User: The target is a UPAR/Ly6 domain-containing protein from the rotifer Brachionus calyciflorus, possibly just one domain of it.

Target sequence: MLSLKISIIILSICVFKSWSLPCYTCTDCNNLTTTVPTNVTVIDCLGPDAQCSTNVFKVGSTDFVTKSCTNFCSPSFYQFPNMNAVFVSTCCQQPLCNE

Starting minibinder, 94 residues: GPEEFLRRFYEILLRFRNREDFEEAKRLFEEFSEEGLASEEEVDLILEIILEQLIMSYRGRREGNEEIIRLLAELRQFILQRRQERRRRQRQAA

Co-folded model of the target and the binder:
């Protein structure tokens, strides 16, 4: 009886820990510097499939960079030659890996 | 042109929060569609990719995003519907 209660507590702790991944988040990161990135925060992403994500949309001379948490990522690389545009989505599963 | 449209449209999507933003994106798309630009197929693909990725990003978050997801899905359907209507007209005119 006592070992079952202890086992339940240990199982809960292990499951909770495996569902937390710290990731950088920001809406517009294209002006980041090595000193102080504007509007970049760190969020603990919850879930068994948590990943850190970076999306880059280049159109003409403008770059849009977004970093986020997600439980679903489809890594992609699209080039749009007639529009002079590129879309890139990348994902990773290590703490703070989407720098 | 289509480059400027994509820039303005993506800026709205990055800060997308409510129905006012949905209506602004819709107006911008209608304005672009009336211009009849040569790169419309490539723009269609870009918008599909961008909207799909953004919707999946919000679905990957835990909570507080259901209205935003619904509005983005509505915007995607509106764009698809308008493009299907345009393609149908172009086929009939040919």
């Amino acid at each position: 009886m006592l070992s079952l209660k202890i086992s339940i507590i240990i199982l809960s702790i292990c499951v909770f820990k495996s569902w937390s991944l710290p990731c950088y988040t920001c809406t517009d990161c294209n002006n980041l510097t090595t000193t102080v990135p504007t509007n970049v925060t760190v969020i603990d992403c919850l879930g068994p499939d948590a990943q850190c994500s970076t999306n880059v949309f280049k159109v003409g001379s403008t770059d849009f960079v977004t970093k986020s948490c997600t439980n679903f990522c489809s890594p992609s690389f699209y080039q749009f030659p007639n529009m002079n545009a590129v879309f890139v989505s990348t994902c990773c599963q290590q703490p703070l890996c989407n720098e | 042109g289509p480059e400027e449209f994509l820039r303005r449209f993506y800026e709205i999507l990055l800060r997308f929060r409510n129905r006012e933003d949905f209506e602004e994106a819709k107006r911008l798309f209608e304005e672009f569609s009336e211009e009849g630009l040569a790169s419309e197929e490539e723009v269609d693909l870009i918008l599909e990719i961008i909207l799909e990725q953004l919707i999946m990003s919000y679905r990957g978050r835990r909570e507080g995003n259901e209205e935003i997801i619904r509005l983005l899905a509505e915007l995607r359907q509106f764009i698809l519907q308008r493009r299907q209507e345009r393609r149908r007209r172009q086929r009939q005119a040919a």

What is the site like?

Expert: The target's strands present a hydrophobic face that includes Phe57, Val59, Phe64, Tyr78, Phe80 and Phe87, bordered by loops carrying Asp28, Asn71, Asn82 and Met83. The binder meets it with helices 1 and 3. All structures and outcomes here are model-based predictions, untested by experiment. Each variant is compared with the parent sequence, the best design up to that point.

User: Take E3Q, V43R and R62K. Binder Glu3 touches target Val59 and Gly60, while binder Val43 and Arg62 touch target Met83 and Leu46, respectively. Is predicted binding stronger or weaker?

Expert: Weaker, so the parent stays. Gln3 hydrogen-bonds to target Met83's backbone, Arg43 still meets Met83, and Lys62 has no steady partner. The pose shifts and helix 1 loses contacts with target Phe57 and Phe64, which may explain the cost.

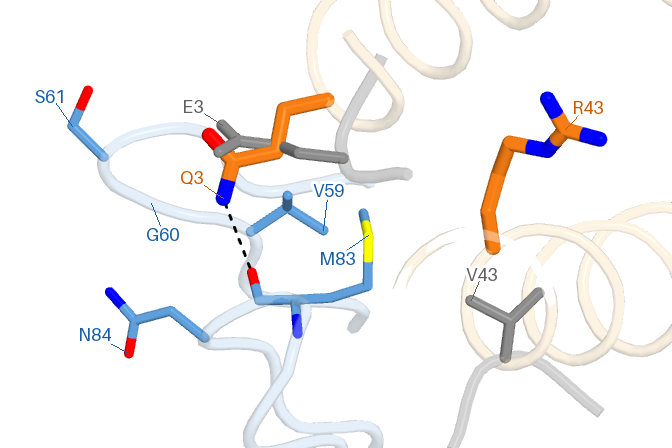
E3Q and V43R near target Val59, Gly60 and Met83, with old side chains gray, new ones orange and target residues blue. In every panel, a dashed line is a polar contact in that particular model; the description keeps to bonds found in a majority of the models.

User: Y58K replaces a helix 3 tyrosine with no steady target contact. Would the modelled grip loosen?

Expert: No, it is predicted to tighten, and Y58K is carried forward. Lys58 has no steady contact either, but binder Ser57's backbone gains a hydrogen bond to target Thr70. The benefit is presumably indirect.

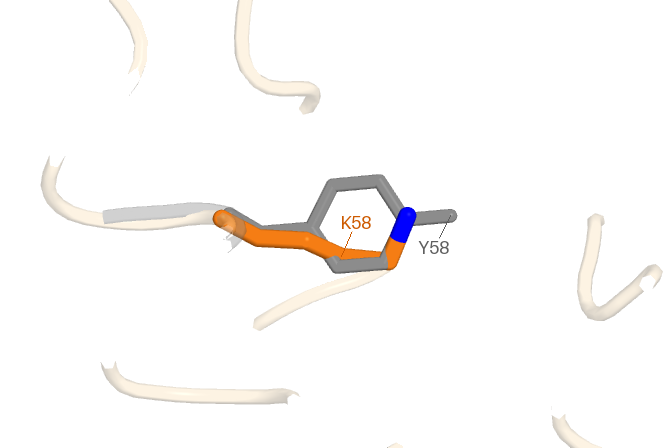
Y58K, with no target residue close enough to draw.

User: Now E3L, L6Q and E42K. Binder Glu3 meets target Val59 and Gly60, and binder Leu6 meets target Val59 and Met83. Binder Glu42 lies against target Phe80 and Met83 and hydrogen-bonds to Asn82. What is the expected outcome?

Expert: Binding is likely much impaired, and the parent stays. The model cannot place this variant reliably. Making a hydrophobic contact polar or reversing a charge could each be responsible.

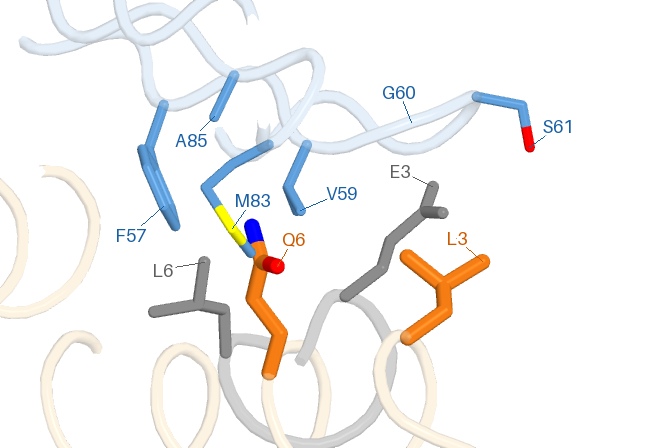
E3L and L6Q, laid onto the earlier pose, near target Phe57, Val59 and Met83.

User: In R7G, R15Q and I50M, binder Arg7 starts against target Phe64, binder Arg15 forms a salt bridge with target Asp28, and binder Ile50 touches target Phe57 and Phe87. Stronger or weaker in the model?

Expert: Predicted binding is far weaker, so none is kept. Gly7 only grazes Phe64, Gln15 loses the salt bridge, and Met50 retains just Phe57. Glycine removes packing surface and can destabilize a helix, making it a plausible but unisolated cause.

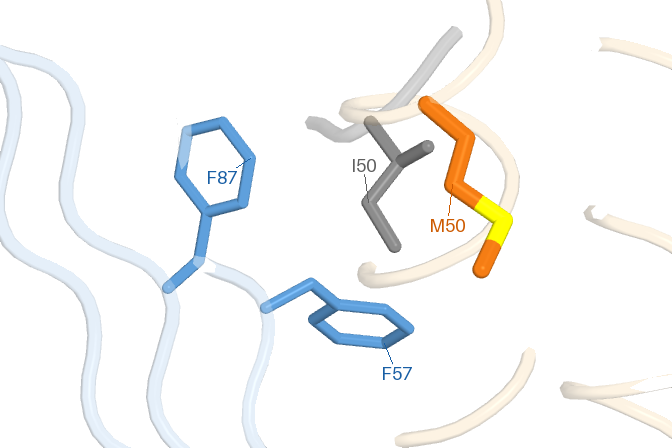
I50M beside target Phe57 and Phe87.

User: S57A changes a helix 3 serine whose backbone hydrogen-bonds to target Thr70. Would it lose grip?

Expert: Yes, the predicted grip loosens greatly, and the serine stays. The bond disappears and the pose shifts, separating binder Glu42 from target Phe80. Alanine has the same backbone groups, so the contacts don't readily explain this.

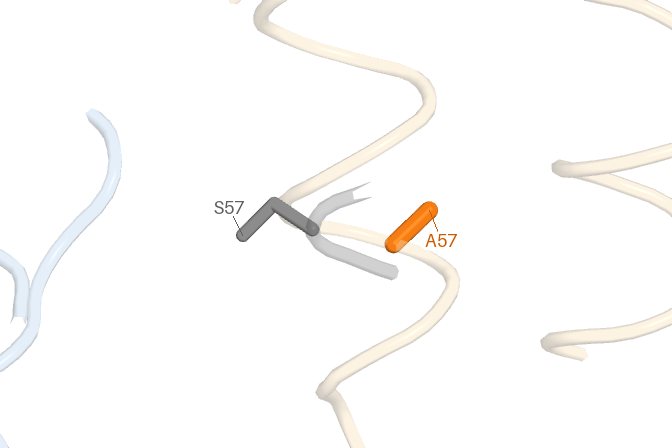
S57A, with the old binder laid onto the new pose and no target residue close enough to draw.

User: Consider L6I, Y10F and M56E. Binder Leu6 touches target Val59 and Met83, binder Tyr10 touches target Phe57 and Phe64, and binder Met56 brushes target Thr70, Phe72 and Ser74. What is expected?

Expert: Likely much poorer binding than the parent, which stays. Ile6 trades Val59 for Phe57, Phe10 keeps only Phe64, and Glu56 makes only faint contacts. Binder Gln53 also swaps its hydrogen bond from target Ser76 to Asn55. No one mutation can be blamed.

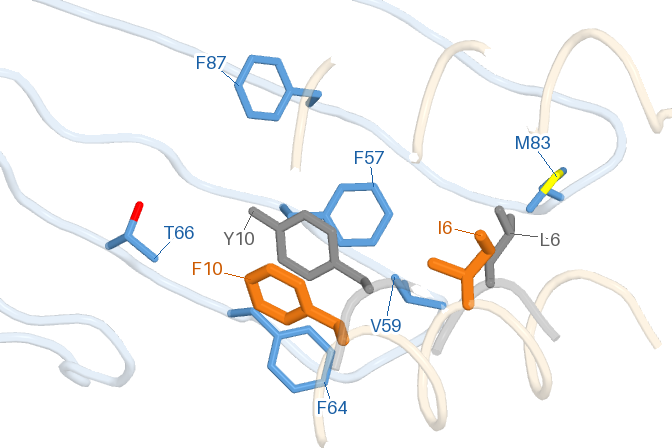
L6I and Y10F near target Phe57, Val59, Phe64 and Met83.

User: G60A alters a helix 3 glycine whose backbone hydrogen-bonds to target Asn71. Stronger or weaker?

Expert: Far weaker, by prediction, so the glycine stays. The Asn71 bonds vanish, as does binder Ser57's bond to target Thr70. Even a methyl group may prevent such a close backbone approach.

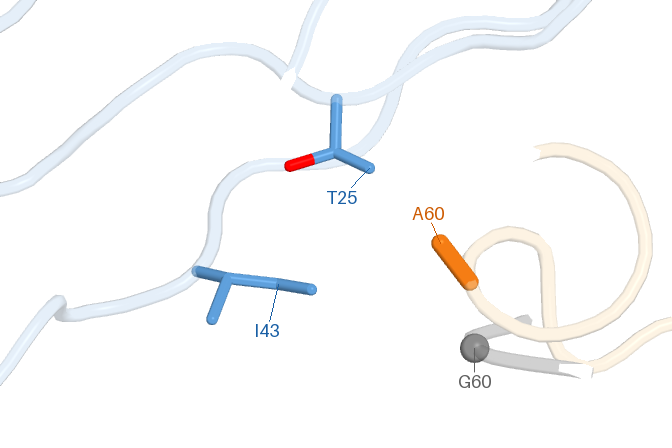
G60A near target Thr25 and Ile43, with the old binder laid onto the new pose.

User: And Y10F alone, where the binder's tyrosine rests on target Phe57 and Phe64? Would its hold slip?

Expert: Yes, the computed hold is much looser, and the parent stays. Phe10 touches both rings, but the pose shifts and binder Glu42 and Val43 leave target Met83. The tyrosine has no steady hydrogen bond to the target, so why removing its hydroxyl costs so much is unclear.

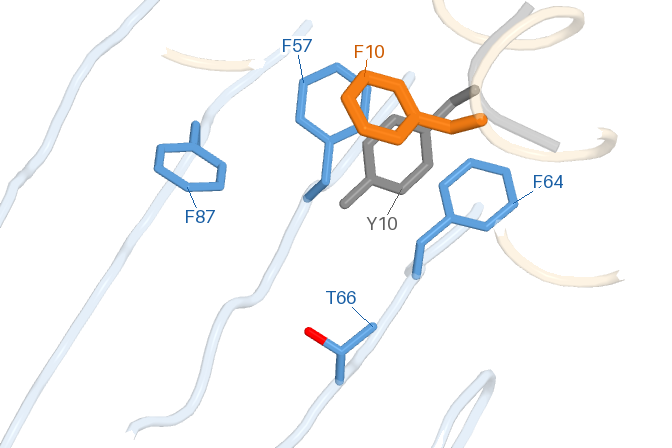
Y10F beside target Phe57 and Phe64.

User: E42F replaces the binder glutamate that lies along target Phe80 and Met83 and bonds to Asn82. What is the expected result?

Expert: Binding is likely severely impaired, with no dependable pose, so Glu42 stays. A bulky ring cannot make the side-chain hydrogen bond and probably fits this loop poorly.

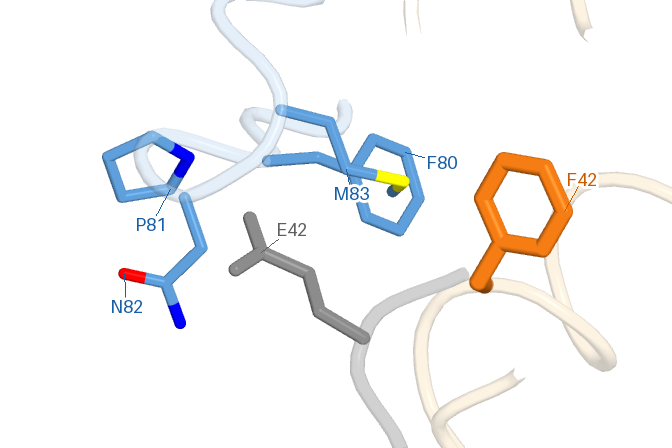
E42F beside target Phe80, Pro81, Asn82 and Met83.

User: Try Y10I, E11I and R15I. Binder Tyr10 contacts target Phe57 and Phe64, binder Glu11 contacts that same Phe64, and binder Arg15 pairs with target Asp28. Stronger or weaker?

Expert: Neither; predicted binding is about equal, and the parent stays. In a shifted pose, Ile10 and Ile11 retain the aromatic contacts and Ile15 meets target Thr33. Added hydrophobic surface may offset the losses, so tyrosine is not indispensable at position 10.

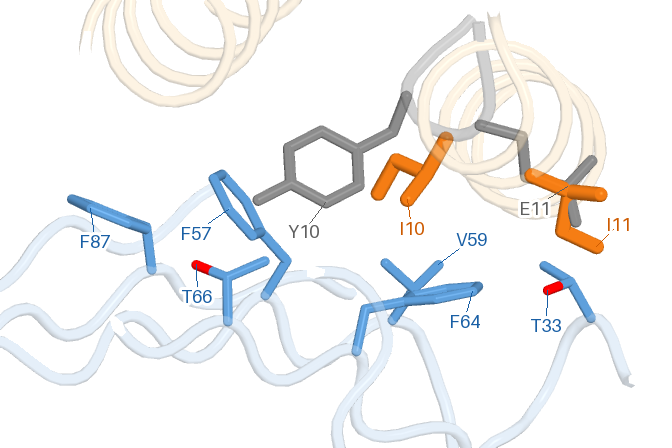
Y10I and E11I near target Thr33, Phe57 and Phe64.

User: Next are L6I, I50L and Q53A. Binder Leu6 touches target Val59 and Met83, and binder Ile50 touches target Phe57 and Phe87. Binder Gln53 lies on Phe87 and bonds to target Ser76. Would the grip loosen?

Expert: Yes, it loosens in the model, and none is kept. Ile6 again trades Val59 for Phe57, and Leu50 keeps both rings. Ala53 only skims target Asn55 and Phe87, so its lost reach and hydrogen bond may contribute.

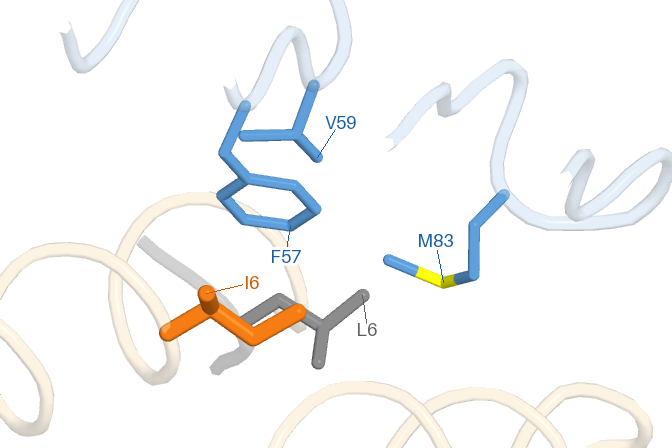
L6I near target Phe57, Val59 and Met83.

User: What is expected of R7L, E42D and M56L? Binder Arg7 touches target Phe64, binder Glu42 engages target Phe80, Asn82 and Met83, and binder Met56 lightly contacts target Thr70, Phe72 and Ser74.

Expert: Likely impaired binding, so the parent stays. Leu7 adds target Val59 and Thr62, and Leu56 remains marginal. Asp42 keeps only Phe80, suggesting that the same charge on a shorter chain cannot reach the loop.

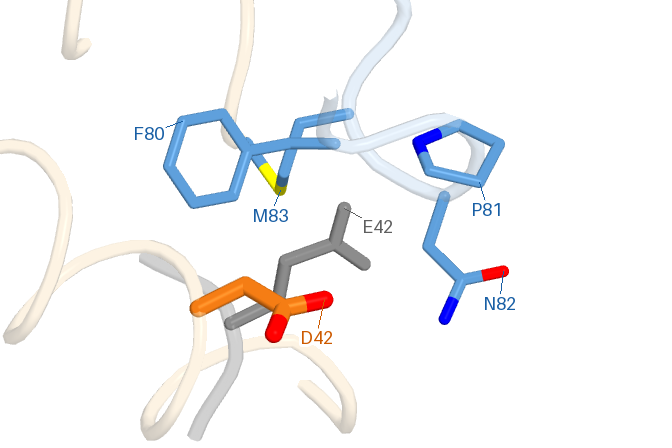
E42D beside target Phe80, Asn82 and Met83.

User: With E3G, L6F and L14W, binder Glu3 starts on target Val59 and Gly60, binder Leu6 on target Val59 and Met83, and binder Leu14 on target Phe64. Stronger or weaker?

Expert: About equal in the prediction, and the parent stays. The pose shifts, and Gly3 makes only glancing contacts. Phe6 reaches target Phe57, Phe64 and Met83, while Trp14 meets target Thr27. The larger rings may compensate for contacts lost elsewhere.

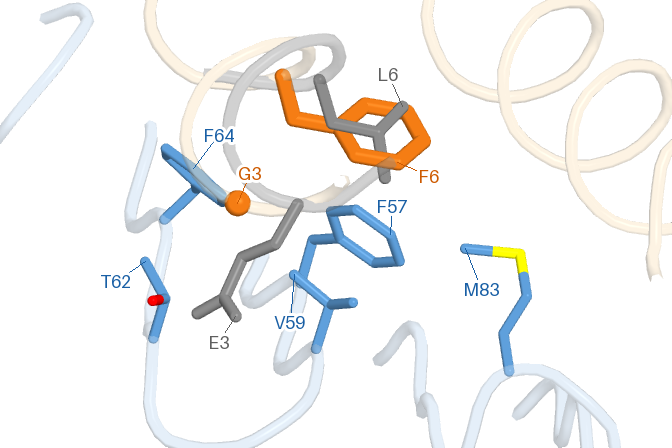
L6F and E3G near target Phe57, Val59, Phe64 and Met83, with the old binder laid onto the new pose.

User: I46F, I49M and Q53R all sit in helix 3. Binder Ile46 touches target Phe57, Phe80 and Met83, and binder Ile49 touches target Tyr78 and Phe80. Binder Gln53 meets target Ser76 and Phe87. Would this variant lose grip?

Expert: No, the predicted grip tightens, and all three are carried forward. Phe46 sits against Phe57 and Phe80, and Met49 adds Phe87. Arg53 keeps its predecessor's partners and adds hydrogen bonds to target Ser89 and the Ser74 backbone. Aromatic packing and longer reach plausibly help, though the credit cannot be divided.

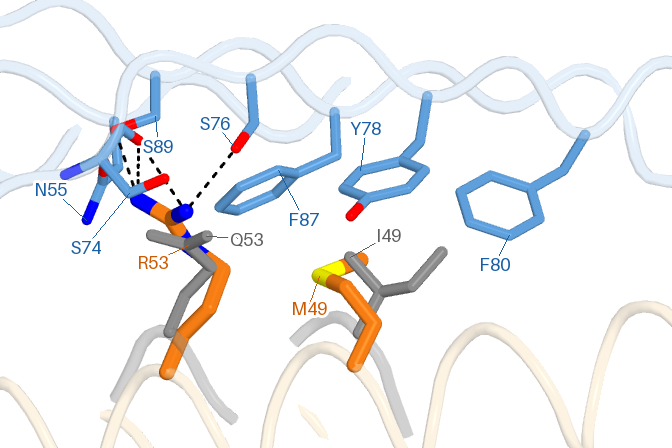
Q53R and I49M near target Ser74, Ser76, Tyr78, Phe80, Phe87 and Ser89.

User: Now E11R, I50M and I79V. Binder Glu11 grazes target Phe64, binder Ile50 touches target Phe87, and binder Ile79, in helix 4, has no steady target contact. What is expected?

Expert: Likely improved binding, making this the parent sequence. Arg11 lies against Phe64, Met50 keeps Phe87, and Val79 stays out of the interface. Binder Glu3 gains a bond to target Asn84, while the salt bridge to target Asp28 disappears. Arginine suits aromatic faces, which may help, but its effect is not isolated.

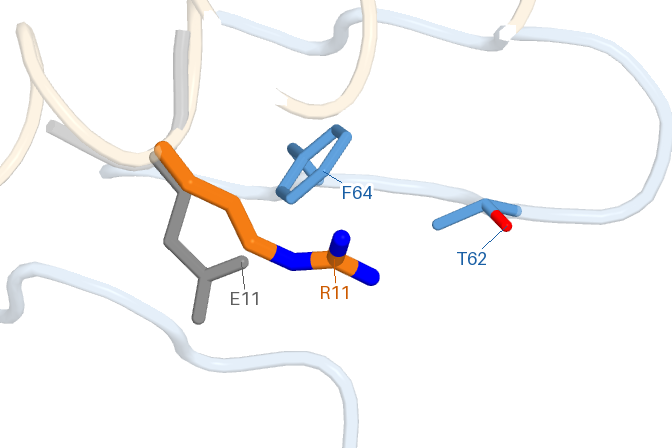
E11R beside target Thr62 and Phe64.

User: Take L6I, S57A and R61Q. Binder Leu6 touches target Phe57, Val59 and Met83, binder Ser57 brushes target Thr70, and binder Arg61 has no steady partner. Stronger or weaker?

Expert: Neither, according to the model, so the parent stays. The pose shifts, Ile6 loses Phe57, and Ala57 meets target Thr27. Gln61 bonds to the backbone of target Thr25 and Asn39, perhaps offsetting binder Arg7's lost contacts. The cost of S57A seems to depend on context.

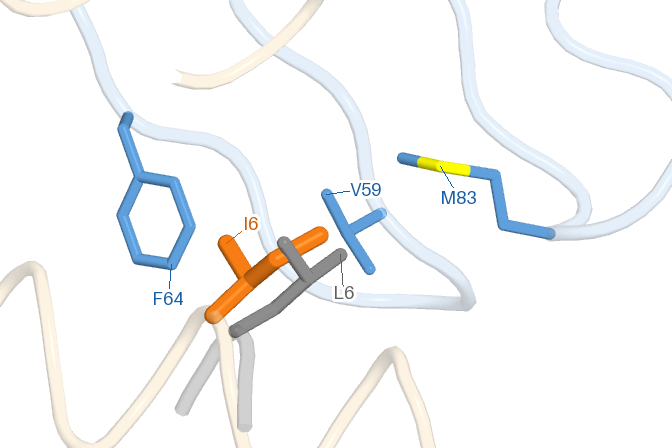
L6I near target Val59, Phe64 and Met83, with the old binder laid onto the new pose.

User: P2V replaces the proline that starts helix 1 and touches target Met83. Would the hold loosen?

Expert: Yes, the predicted hold loosens sharply, and Pro2 stays. Val2 still touches Met83, but the pose shifts and binder Leu6 leaves target Phe57 and Met83. Proline's rigidity may help position the helix.

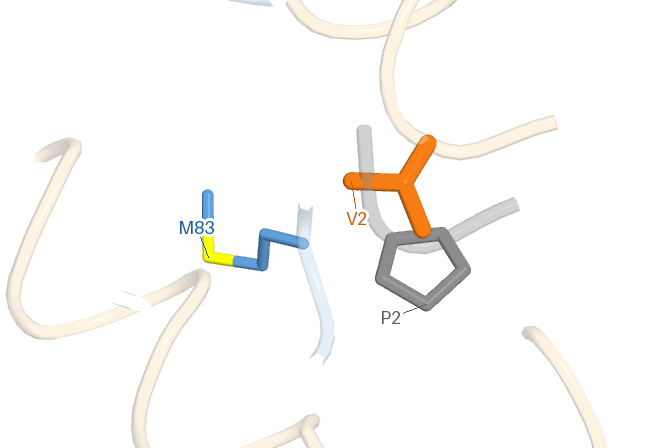
P2V beside target Met83.

User: What is expected of E66P, at a helix 4 position with no steady target contact?

Expert: Likely impaired binding, so it is dropped. Pro66 also has no steady contact, yet binder Glu42 and Arg53 lose their bonds to the backbone of target Met83 and Ser74, respectively. Proline may disturb the helix and its neighbours.

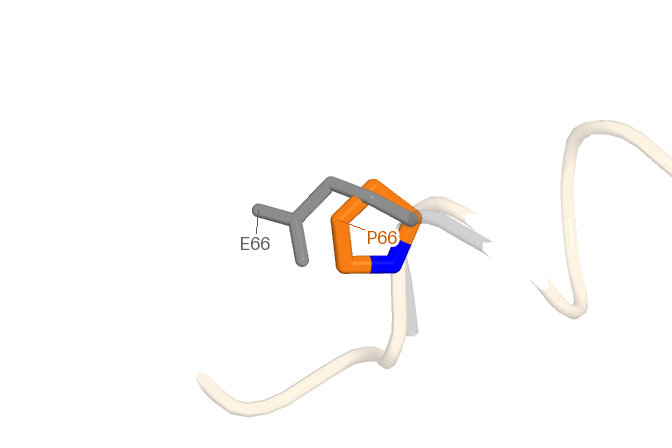
E66P, with no target residue close enough to draw.

User: R62P changes a binder loop residue that now has no steady target contact. Stronger or weaker?

Expert: Predicted binding is about equal, and the parent stays. Pro62 gains no contact, and the loop probably accommodates its restricted backbone.

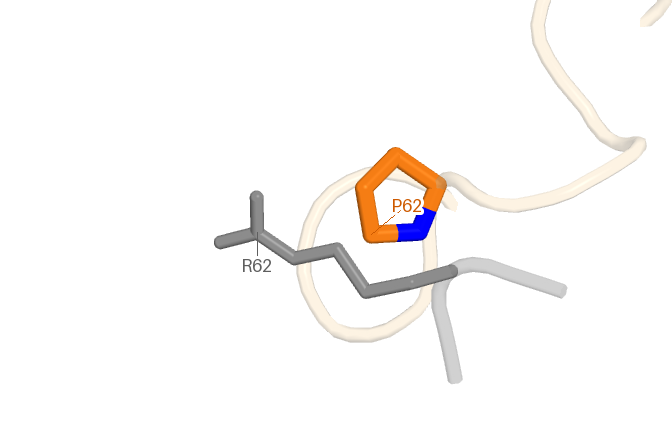
R62P, with no target residue close enough to draw.

User: Which design is best overall?

Expert: The one carrying E11R, I46F, I49M, I50M, Q53R, Y58K and I79V. It is predicted to bind far better than the starting design, with a confidently modelled interface.

Final sequence: GPEEFLRRFYRILLRFRNREDFEEAKRLFEEFSEEGLASEEEVDLFLEMMLERLIMSKRGRREGNEEIIRLLAELRQFVLQRRQERRRRQRQAA

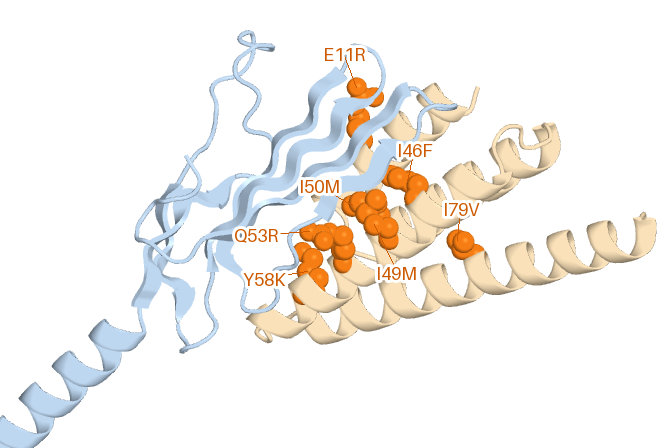
The final complex, with the target pale blue, the binder pale orange and side chains that differ from the start as orange spheres.

User: What does this target want from a binder?

Expert: The predictions favor broad hydrophobic coverage with polar bonds at the edges. In helix 3, binder Phe46, Met49 and Met50 cover target Phe57, Tyr78, Phe80 and Phe87. Long polar side chains flank them: binder Glu42 reaches the target's Asn82 loop, and binder Arg53 reaches target Ser74, Ser76 and Ser89. Binder Gly60 lets the backbone approach target Asn71.

In helix 1, they favor Pro2 and a hydrophobic residue at 6 against target Met83, with Arg7, Tyr10 and Arg11 around target Phe64. The salt bridge to target Asp28 appears dispensable.

They disfavor P2V, Y10F, E42F, G60A and E66P as single mutations, and S57A in the background where it stands alone. Shortening position 42 or 53, reversing the charge at 42 and placing glycine at 7 also look risky, though that evidence comes only from combined mutations.